The target is a GST N-terminal domain-containing protein: MESAETQSHVSIYTTPACHFCHMAKDFLKEKNISYTEYNVSEDQNKRAEMIDMTGQMGVPVIKIGDDIIIGFNEEKILELLNR

The starting binder is a nanobody, numbered sequentially along its chain: EVQLVESGGGVVQPGGSLRLSCAASGFTFSSYDMYWYRQAAGIERELIASILSDGSTEYVDSVKGRFTISRDNSENTMYLQMNSLRAEDTGLYYCAKDSQPAGPWRYIRLRDRLVWGQGTLVTVSS

This is the structural model for those sequences.
């Protein structure tokens, strides 16, 4: 049986004006990584969730299961996704 | 050895004020984001306020306008000024330190993000 590629769910917390958020989304799209985006300037519940997880308001915040990247680092994202 | 020692808790009447302190040692205090959490009986600890290494602050809605977080990097101490206290503010108050220094990016695991103090008890009652 072919082993399925492990696909941890990826969530990204963003704002519309965030340059690194756009870079992170572009990177995820380029690598064909599915993700859910939460716009924390519009979604108060997701803003509160992000602050509870990280203790801070800066974006992007990238959640892969229990692993959290505050900011953006391509190598670390791929490492956490086993790629 | 990292140590976080909270003080300033006590018993106050509703509407009263308290100032909590967190004395920190064993790390470069100014390089880390710091937090206040509280825990009422029977519930998980909840974040109530944060102060980043650059001095910026964030508060949960239930304390916004009543509590003020601050830090003094020369004294390695974080503070929480609590005004207009209510019965629902009763709980054990914890100082917490991020496990990683502030930087342009960082990696954390959700369950291992923080290093904790021992807590100081705040009781708001008549």
């Amino acid at each position: 049986m072919e082993s399925a590629e492990t696909q941890s769910h990826v969530s990204i917390y963003t704002t519309p004006a965030c340059h690194f958020c756009h870079m992170a989304k572009d990177f995820l799209k380029e690598k064909n990584i599915s993700y859910t985006e939460y716009n924390v300037s519009e979604d108060q519940n997701k803003r509160a969730e992000m602050i509870d997880m990280t203790g801070q308001m800066g974006v992007p915040v990238i959640k892969i299961g229990d692993d959290i990247i505050i900011g953006f680092n391509e190598e670390k994202i791929l490492e956490l996704l086993n790629r | 050895e990292v140590q976080l020692v909270e003080s300033g808790g006590g018993v106050v009447q509703p509407g009263g004020s308290l100032r909590l302190s967190c004395a920190a040692s064993g790390f470069t205090f100014s390089s880390y984001d710091m937090y206040w959490y509280r825990q009422a009986a029977g519930i998980e600890r909840e974040l109530i306020a944060s102060i980043l290494s650059d001095g910026s602050t964030e508060y949960v809605d239930s304390v916004k306008g009543r509590f003020t977080i601050s830090r003094d990097n020369s004294e390695n101490t974080m503070y929480l000024q609590m005004n207009s206290l209510r019965a629902e503010d009763t709980g054990l108050y914890y100082c917490a330190k991020d496990s990683q220094p502030a930087g342009p990016w960082r990696y954390i695991r959700l369950r291992d993000r923080l290093v904790w103090g021992q807590g100081t008890l705040v009781t708001v009652s008549s």

All structures and binding effects here are computed predictions, not measurements.

## R106I

Problem: Binder R106, in CDR3, lies against target I70 and shares a backbone hydrogen bond with it. What does R106I do?

Solution: The variant ranks worse, leaving the starting design as the current lead. No reliable binding mode emerges. Isoleucine branches close to the backbone and may fit here less easily than flexible arginine.

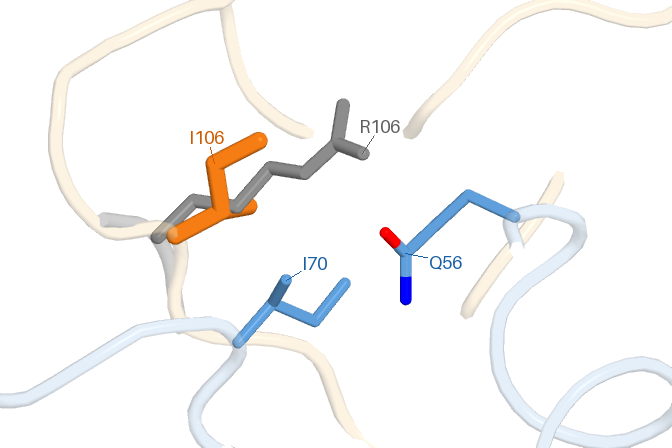
R106I near target Q56 and I70, with the old side chain gray, the new one orange and target residues blue. Here and below, any dashes link polar atoms that lie close in one sampled model; the text counts only contacts that most of the models share.

## Y107F and L110V

Problem: In CDR3, Y107 hydrogen-bonds to target D67 and touches K76 and L80, while L110 meets target M53 and pairs backbones with D66. How does Y107F with L110V fare?

Solution: It underperforms greatly in silico and cannot be placed confidently. Losing the tyrosine hydroxyl or shortening the leucine could each be responsible.

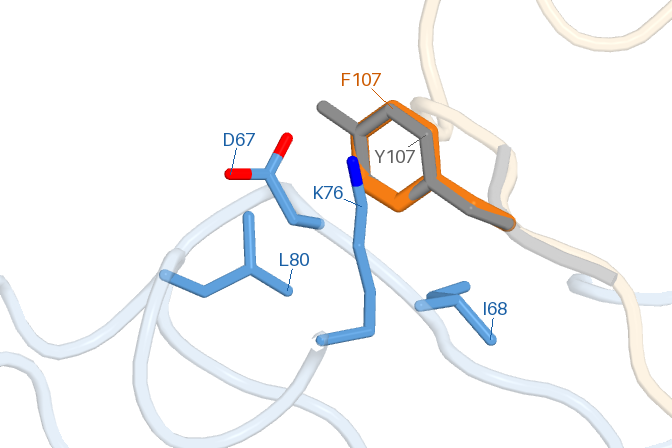
Y107F beside target D67, K76 and L80.

## I108H and R111S

Problem: In CDR3, I108 rests on target I68 and pairs with its backbone, while R111 has no steady partner. What follows from I108H with R111S?

Solution: The variant ranks better and becomes the current lead. H108 keeps the I68 contacts, touches target T54 and hydrogen-bonds to the M53 backbone. S111 makes no lasting contact, and binder R109 now sits near the like-charged target R83. The added hydrogen bond may help, though neither substitution is tested alone.

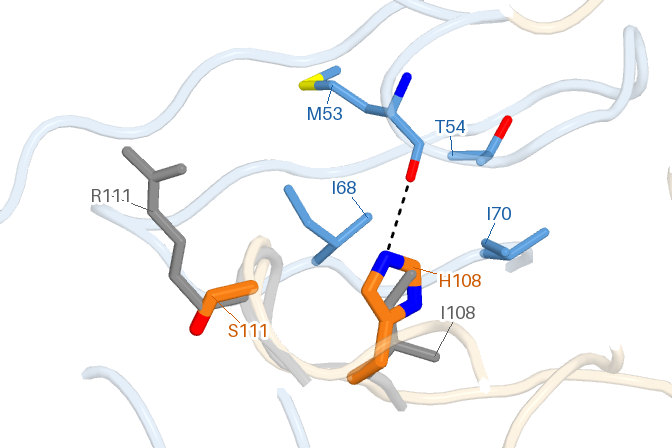
I108H and R111S, with target M53, T54 and I68.

## W105Y

Problem: W105 in CDR3 lies against target G71, N73 and K76. What happens with the smaller aromatic ring of W105Y?

Solution: The modelled interface deteriorates. Y105 keeps N73 and K76 but trades G71 for I69, and binder R109 gains a salt bridge to target D66. Tryptophan's broader ring probably covers this patch better.

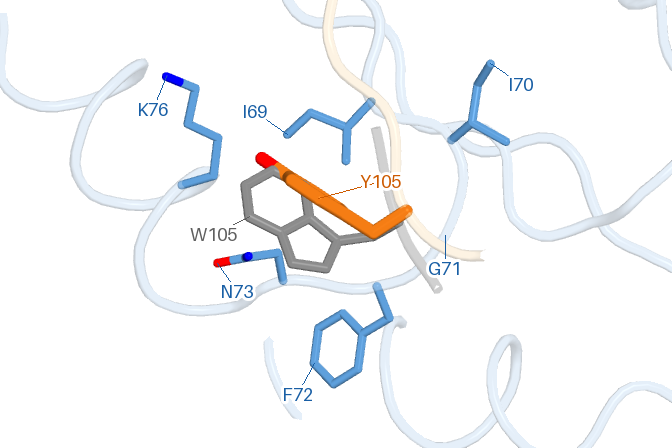
W105Y among target I69, G71, N73 and K76.

## Y35L and Y107I

Problem: Y35 in CDR1 covers target G55, and binder Y107 contacts target D67, K76 and L80. How do Y35L and Y107I perform together?

Solution: They rank far worse, and the binder's position becomes uncertain. Both sites lose a flat ring, and isoleucine cannot make the side-chain hydrogen bond to D67, so either change may contribute.

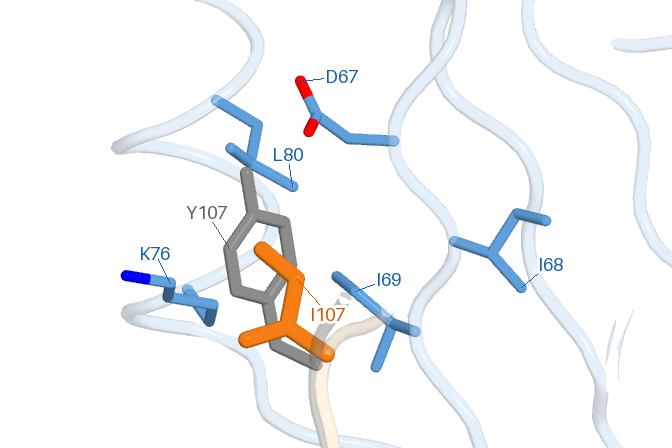
Y107I near target D67, K76 and L80.

## E58D and R109K

Problem: E58 in CDR2 touches target M57, while R109 in CDR3 forms a salt bridge with target D67, near R83. What comes of E58D with R109K, which preserve both charges?

Solution: The pair is expected to reduce affinity sharply. Both new residues keep the same partners, so the contacts do not explain the drop.

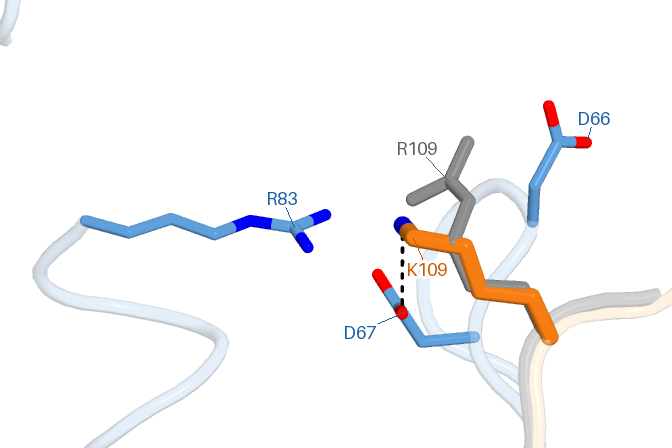
R109K with target D66, D67 and R83.

## S53A and H108T

Problem: S53 in CDR2 has no steady target contact, whereas binder H108 engages target M53, T54 and I68. How does S53A with H108T compare?

Solution: It outperforms the current lead in silico, and both substitutions are carried forward. T108 keeps only the backbone bond to I68, but target D66 gains packing and a salt bridge from binder R109, plus a hydrogen bond from S111. Threonine suits extended strands and may help the loop settle against D66, although a contribution from S53A cannot be excluded.

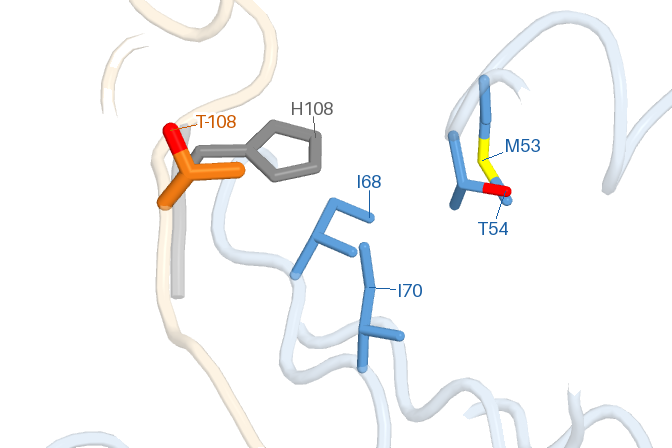
H108T beside target M53, T54 and I68.

## Y107I and R109K

Problem: Binder Y107 spans target D67, K76 and L80, and binder R109 now forms salt bridges with D66 and D67. What is the effect of Y107I with R109K?

Solution: This variant ranks far worse and yields no dependable pose. Each substitution has appeared in another unfavorable pair, so both remain suspects.

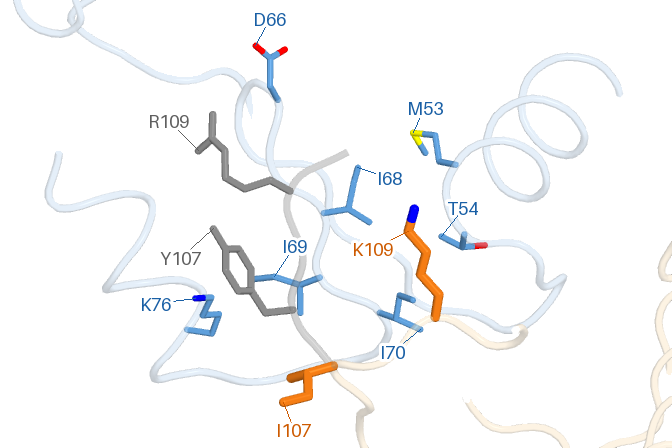
Y107I and R109K, with target D66, I68 and K76.

## E58Y and Y107L

Problem: Binder E58 now touches target I51 and M57, while Y107 holds target D67, K76 and L80. Where does E58Y with Y107L rank?

Solution: It ranks far worse. Y58 touches only M57, L107 merely grazes D67, I68, I69 and L80, and binder R109 and S111 lose their hold on target D66. Removing the ring and hydroxyl at 107 may loosen the neighboring stretch of CDR3.

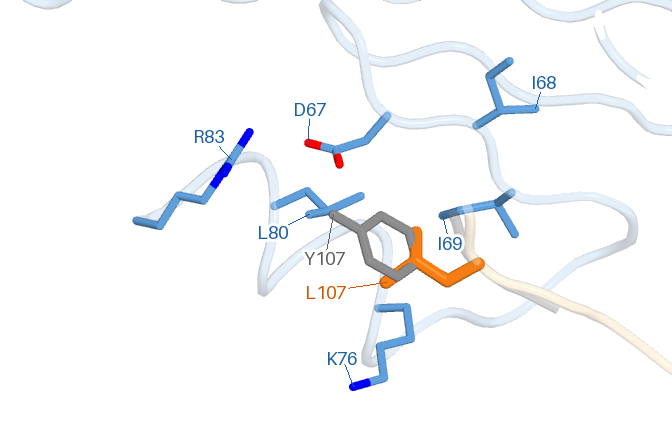
Y107L near target D67, I68, I69 and L80.

## R106F and L110W

Problem: Binder R106 pairs with target I70, and binder L110 nestles against M53, D66 and I68. What do the aromatic substitutions R106F and L110W bring?

Solution: A large loss of affinity is predicted, with no trustworthy model of the complex. Tryptophan may be too bulky for the leucine site, and the earlier R106I result suggests that losing arginine also matters.

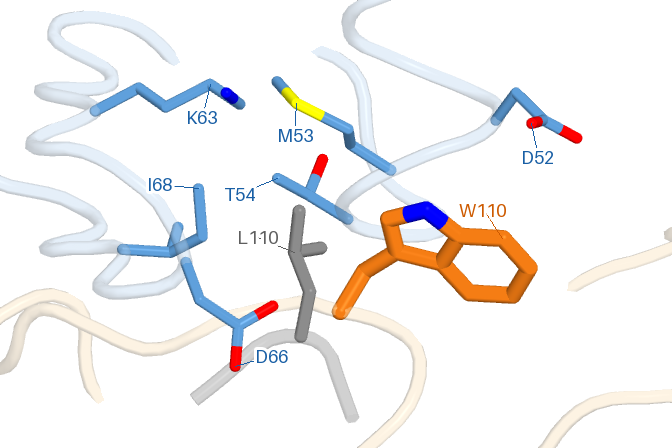
L110W, laid onto the earlier design's pose, beside target M53, D66 and I68.

## R106W and Y107V

Problem: Binder R106 lies on target I70, and its neighbor Y107 reaches target D67, K76 and L80. What if R106W and Y107V shift the aromatic ring one position earlier?

Solution: The variant underperforms heavily in silico, and its placement is unresolved. Adjacent side chains in a strand point opposite ways, so a ring at 106 probably cannot replace one at 107.

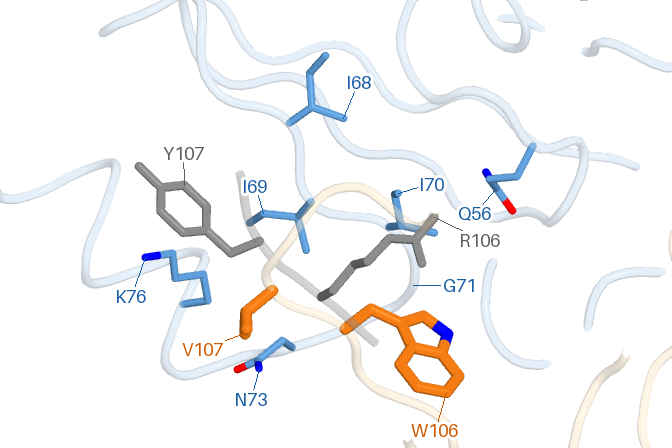
R106W and Y107V, with target Q56, I70 and K76.

## S50M and R113S

Problem: S50 in CDR2 hydrogen-bonds to the backbone of target G55, and R113 in CDR3 does likewise with M53 and T54. How does the binder respond to S50M with R113S?

Solution: It ranks far worse, with no convincing pose. Methionine lacks serine's hydroxyl and serine lacks arginine's reach, so both attachments to the target backbone may be lost.

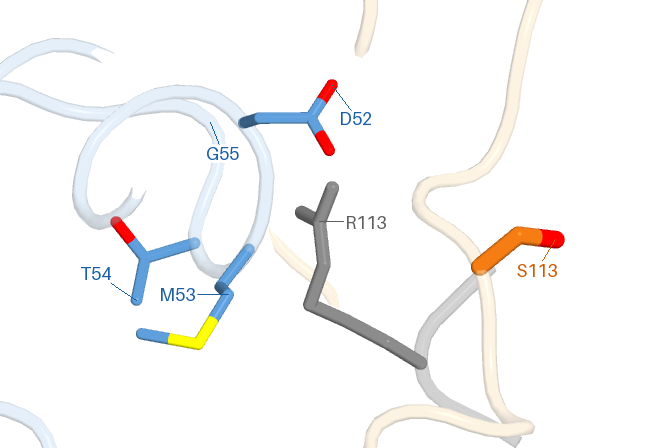
R113S near target M53, T54 and G55.

## R113M

Problem: Binder R113 leans on target T54 while bonding to the M53 and T54 backbone. What does R113M do alone?

Solution: The modelled interface deteriorates greatly. M113 touches T54 and I68 without those hydrogen bonds, and target D66 loses its packing with binder R109 and its bond to S111. The backbone carbonyls at this helix end likely need a donor, which methionine's side chain cannot supply.

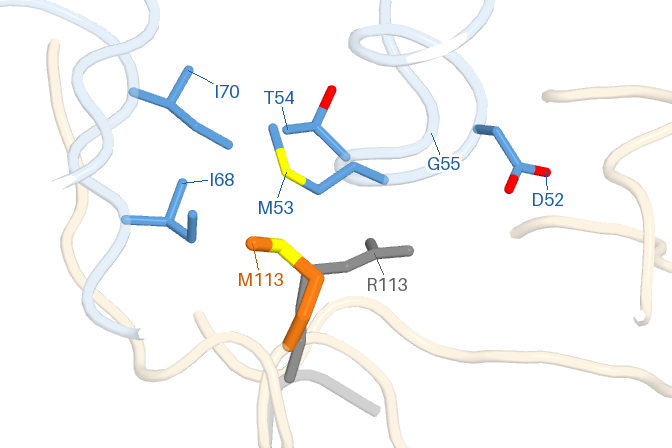
R113M beside target M53, T54 and I68.

## R106H and Y107F

Problem: Binder R106 contacts target I70, and binder Y107 hydrogen-bonds to D67 while touching K76 and L80. What results from R106H with Y107F?

Solution: Affinity is expected to fall steeply, and no clear binding mode is found. Both variants containing Y107F fare badly, hinting that the hydroxyl matters, but each includes another substitution.

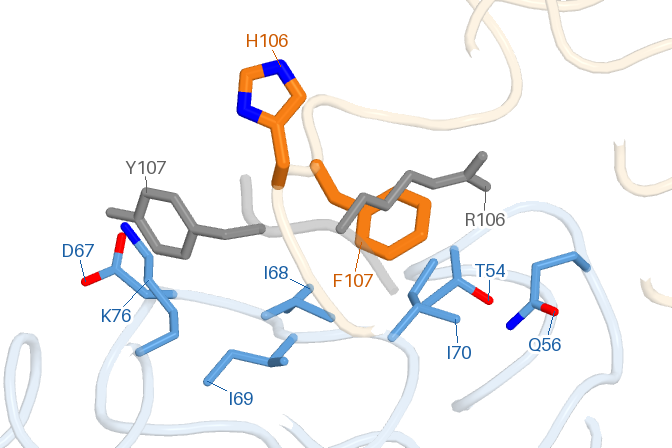
R106H and Y107F, with target D67, I70 and K76.

## L52H

Problem: L52 in CDR2 rests against target Q56. How does the more polar L52H do beside this glutamine?

Solution: It ranks worse. H52 still touches Q56 and adds no hydrogen bond, so the contacts offer no clear explanation.

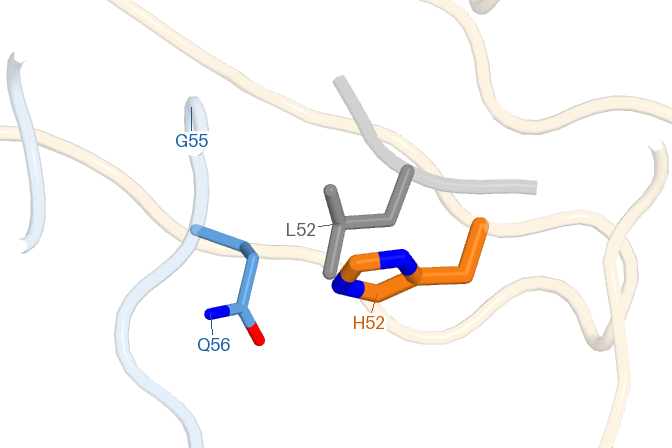
L52H next to target G55 and Q56.

## E58D and W105E

Problem: Binder E58 meets target I51 and M57, and binder W105 covers G71, N73 and K76. With that lysine nearby, how does E58D with W105E perform?

Solution: It underperforms by a wide margin in silico, leaving the pose in doubt. Any attraction to K76 seems insufficient to offset losing the large ring, shortening residue 58, or both.

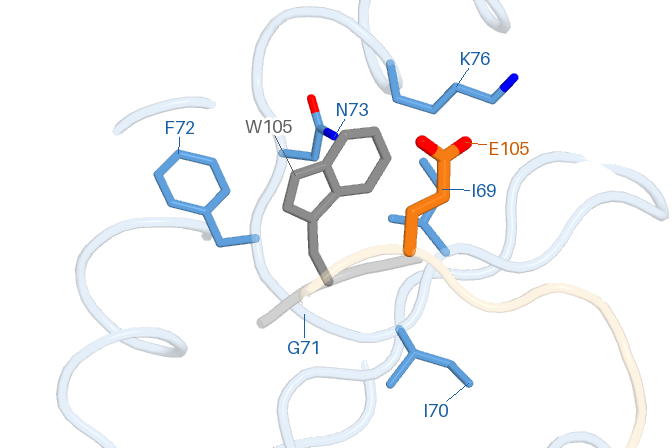
W105E near target G71, N73 and K76.

## W105V and R113D

Problem: Binder W105 sits on target G71, N73 and K76, while binder R113 bonds to the M53 and T54 backbone. What happens under W105V with R113D?

Solution: The variant ranks far worse. The binder adopts a different pose, with V105 on target I70 and D113 on M57. The original residues probably help set its orientation, and aspartate is a poor partner for backbone carbonyls.

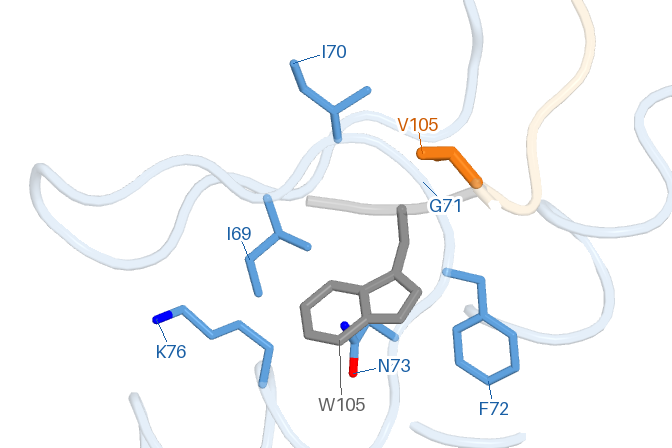
W105V with target I70, G71, N73 and K76.

## E58Y

Problem: Binder E58 lies against target I51 and M57. What does E58Y do by itself?

Solution: It is expected to enhance affinity and joins the current lead. Y58 keeps both partners, and an aromatic ring plausibly suits these nonpolar side chains better than a carboxylate does. This points to Y107L as the liability in their earlier pairing.

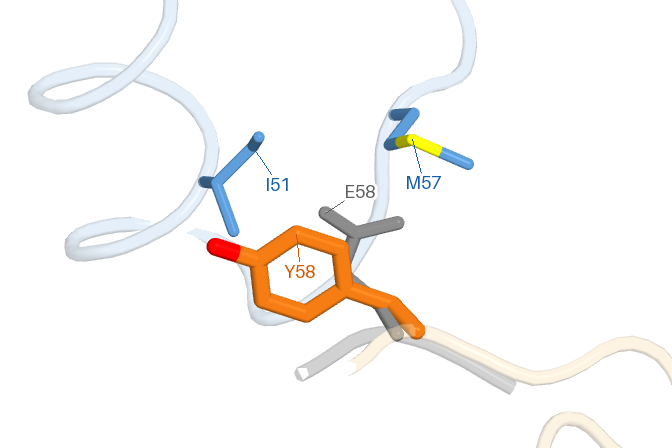
E58Y beside target I51 and M57.

## Y107E and R113F

Problem: Binder Y107 contacts target D67, K76 and L80, and binder R113 touches and hydrogen-bonds to M53 and T54. How does Y107E with R113F turn out?

Solution: It ranks far worse and gives no reliable complex. Glutamate may repel D67, and phenylalanine cannot replace arginine's hydrogen bonds.

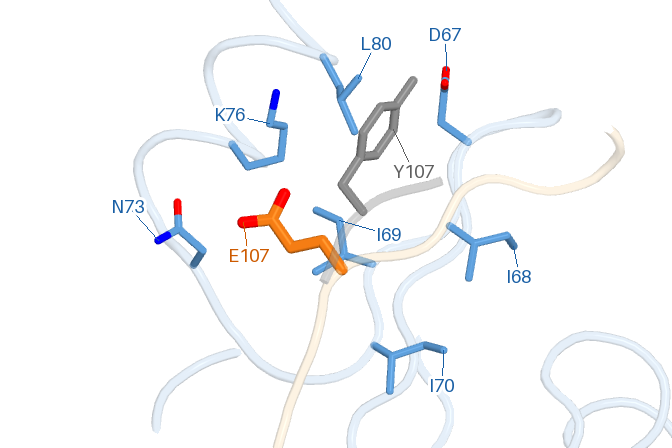
Y107E, laid onto the earlier design's pose, near target D67, K76 and L80.

## What the predictions favor

The best design carries S53A, E58Y, I108T and R111S. It ranks far better than the start and has a confidently predicted interface.

Its sequence is: EVQLVESGGGVVQPGGSLRLSCAASGFTFSSYDMYWYRQAAGIERELIASILADGSTYYVDSVKGRFTISRDNSENTMYLQMNSLRAEDTGLYYCAKDSQPAGPWRYTRLSDRLVWGQGTLVTVSS

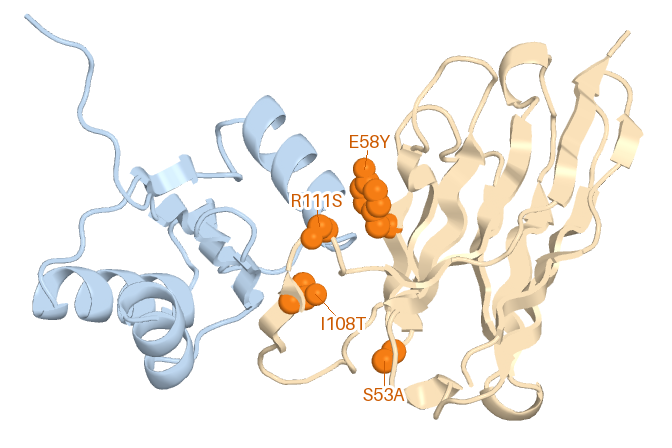
The final complex, with the target pale blue, the binder pale orange and side chains that differ from the start as orange spheres.

The predictions favor a CDR3 that runs along the target's strand, with binder positions 106, 108 and 110 making backbone hydrogen bonds to target I70, I68 and D66. Single substitutions support a broad tryptophan ring at 105, arginine at 106, and especially arginine at 113, donating hydrogen bonds to the target M53 and T54 backbone. Paired substitutions suggest, less directly, keeping tyrosine at 107 for target D67, K76 and L80, and leucine at 110 for M53 and I68. They also favor threonine at 108, with binder R109 and S111 as polar partners for target D66.

Outside CDR3, binder Y35 and S50 meet target G55, leucine is preferred to histidine at 52 beside target Q56, and tyrosine at 58 suits the nonpolar target I51 and M57.

The predictions argue against shrinking the ring at 105 or removing the donors at 113, and every variant that replaces binder R106 or Y107 ranks lower. Even conservative changes deserve caution, since E58D with R109K preserves charges and partners yet carries a large predicted cost.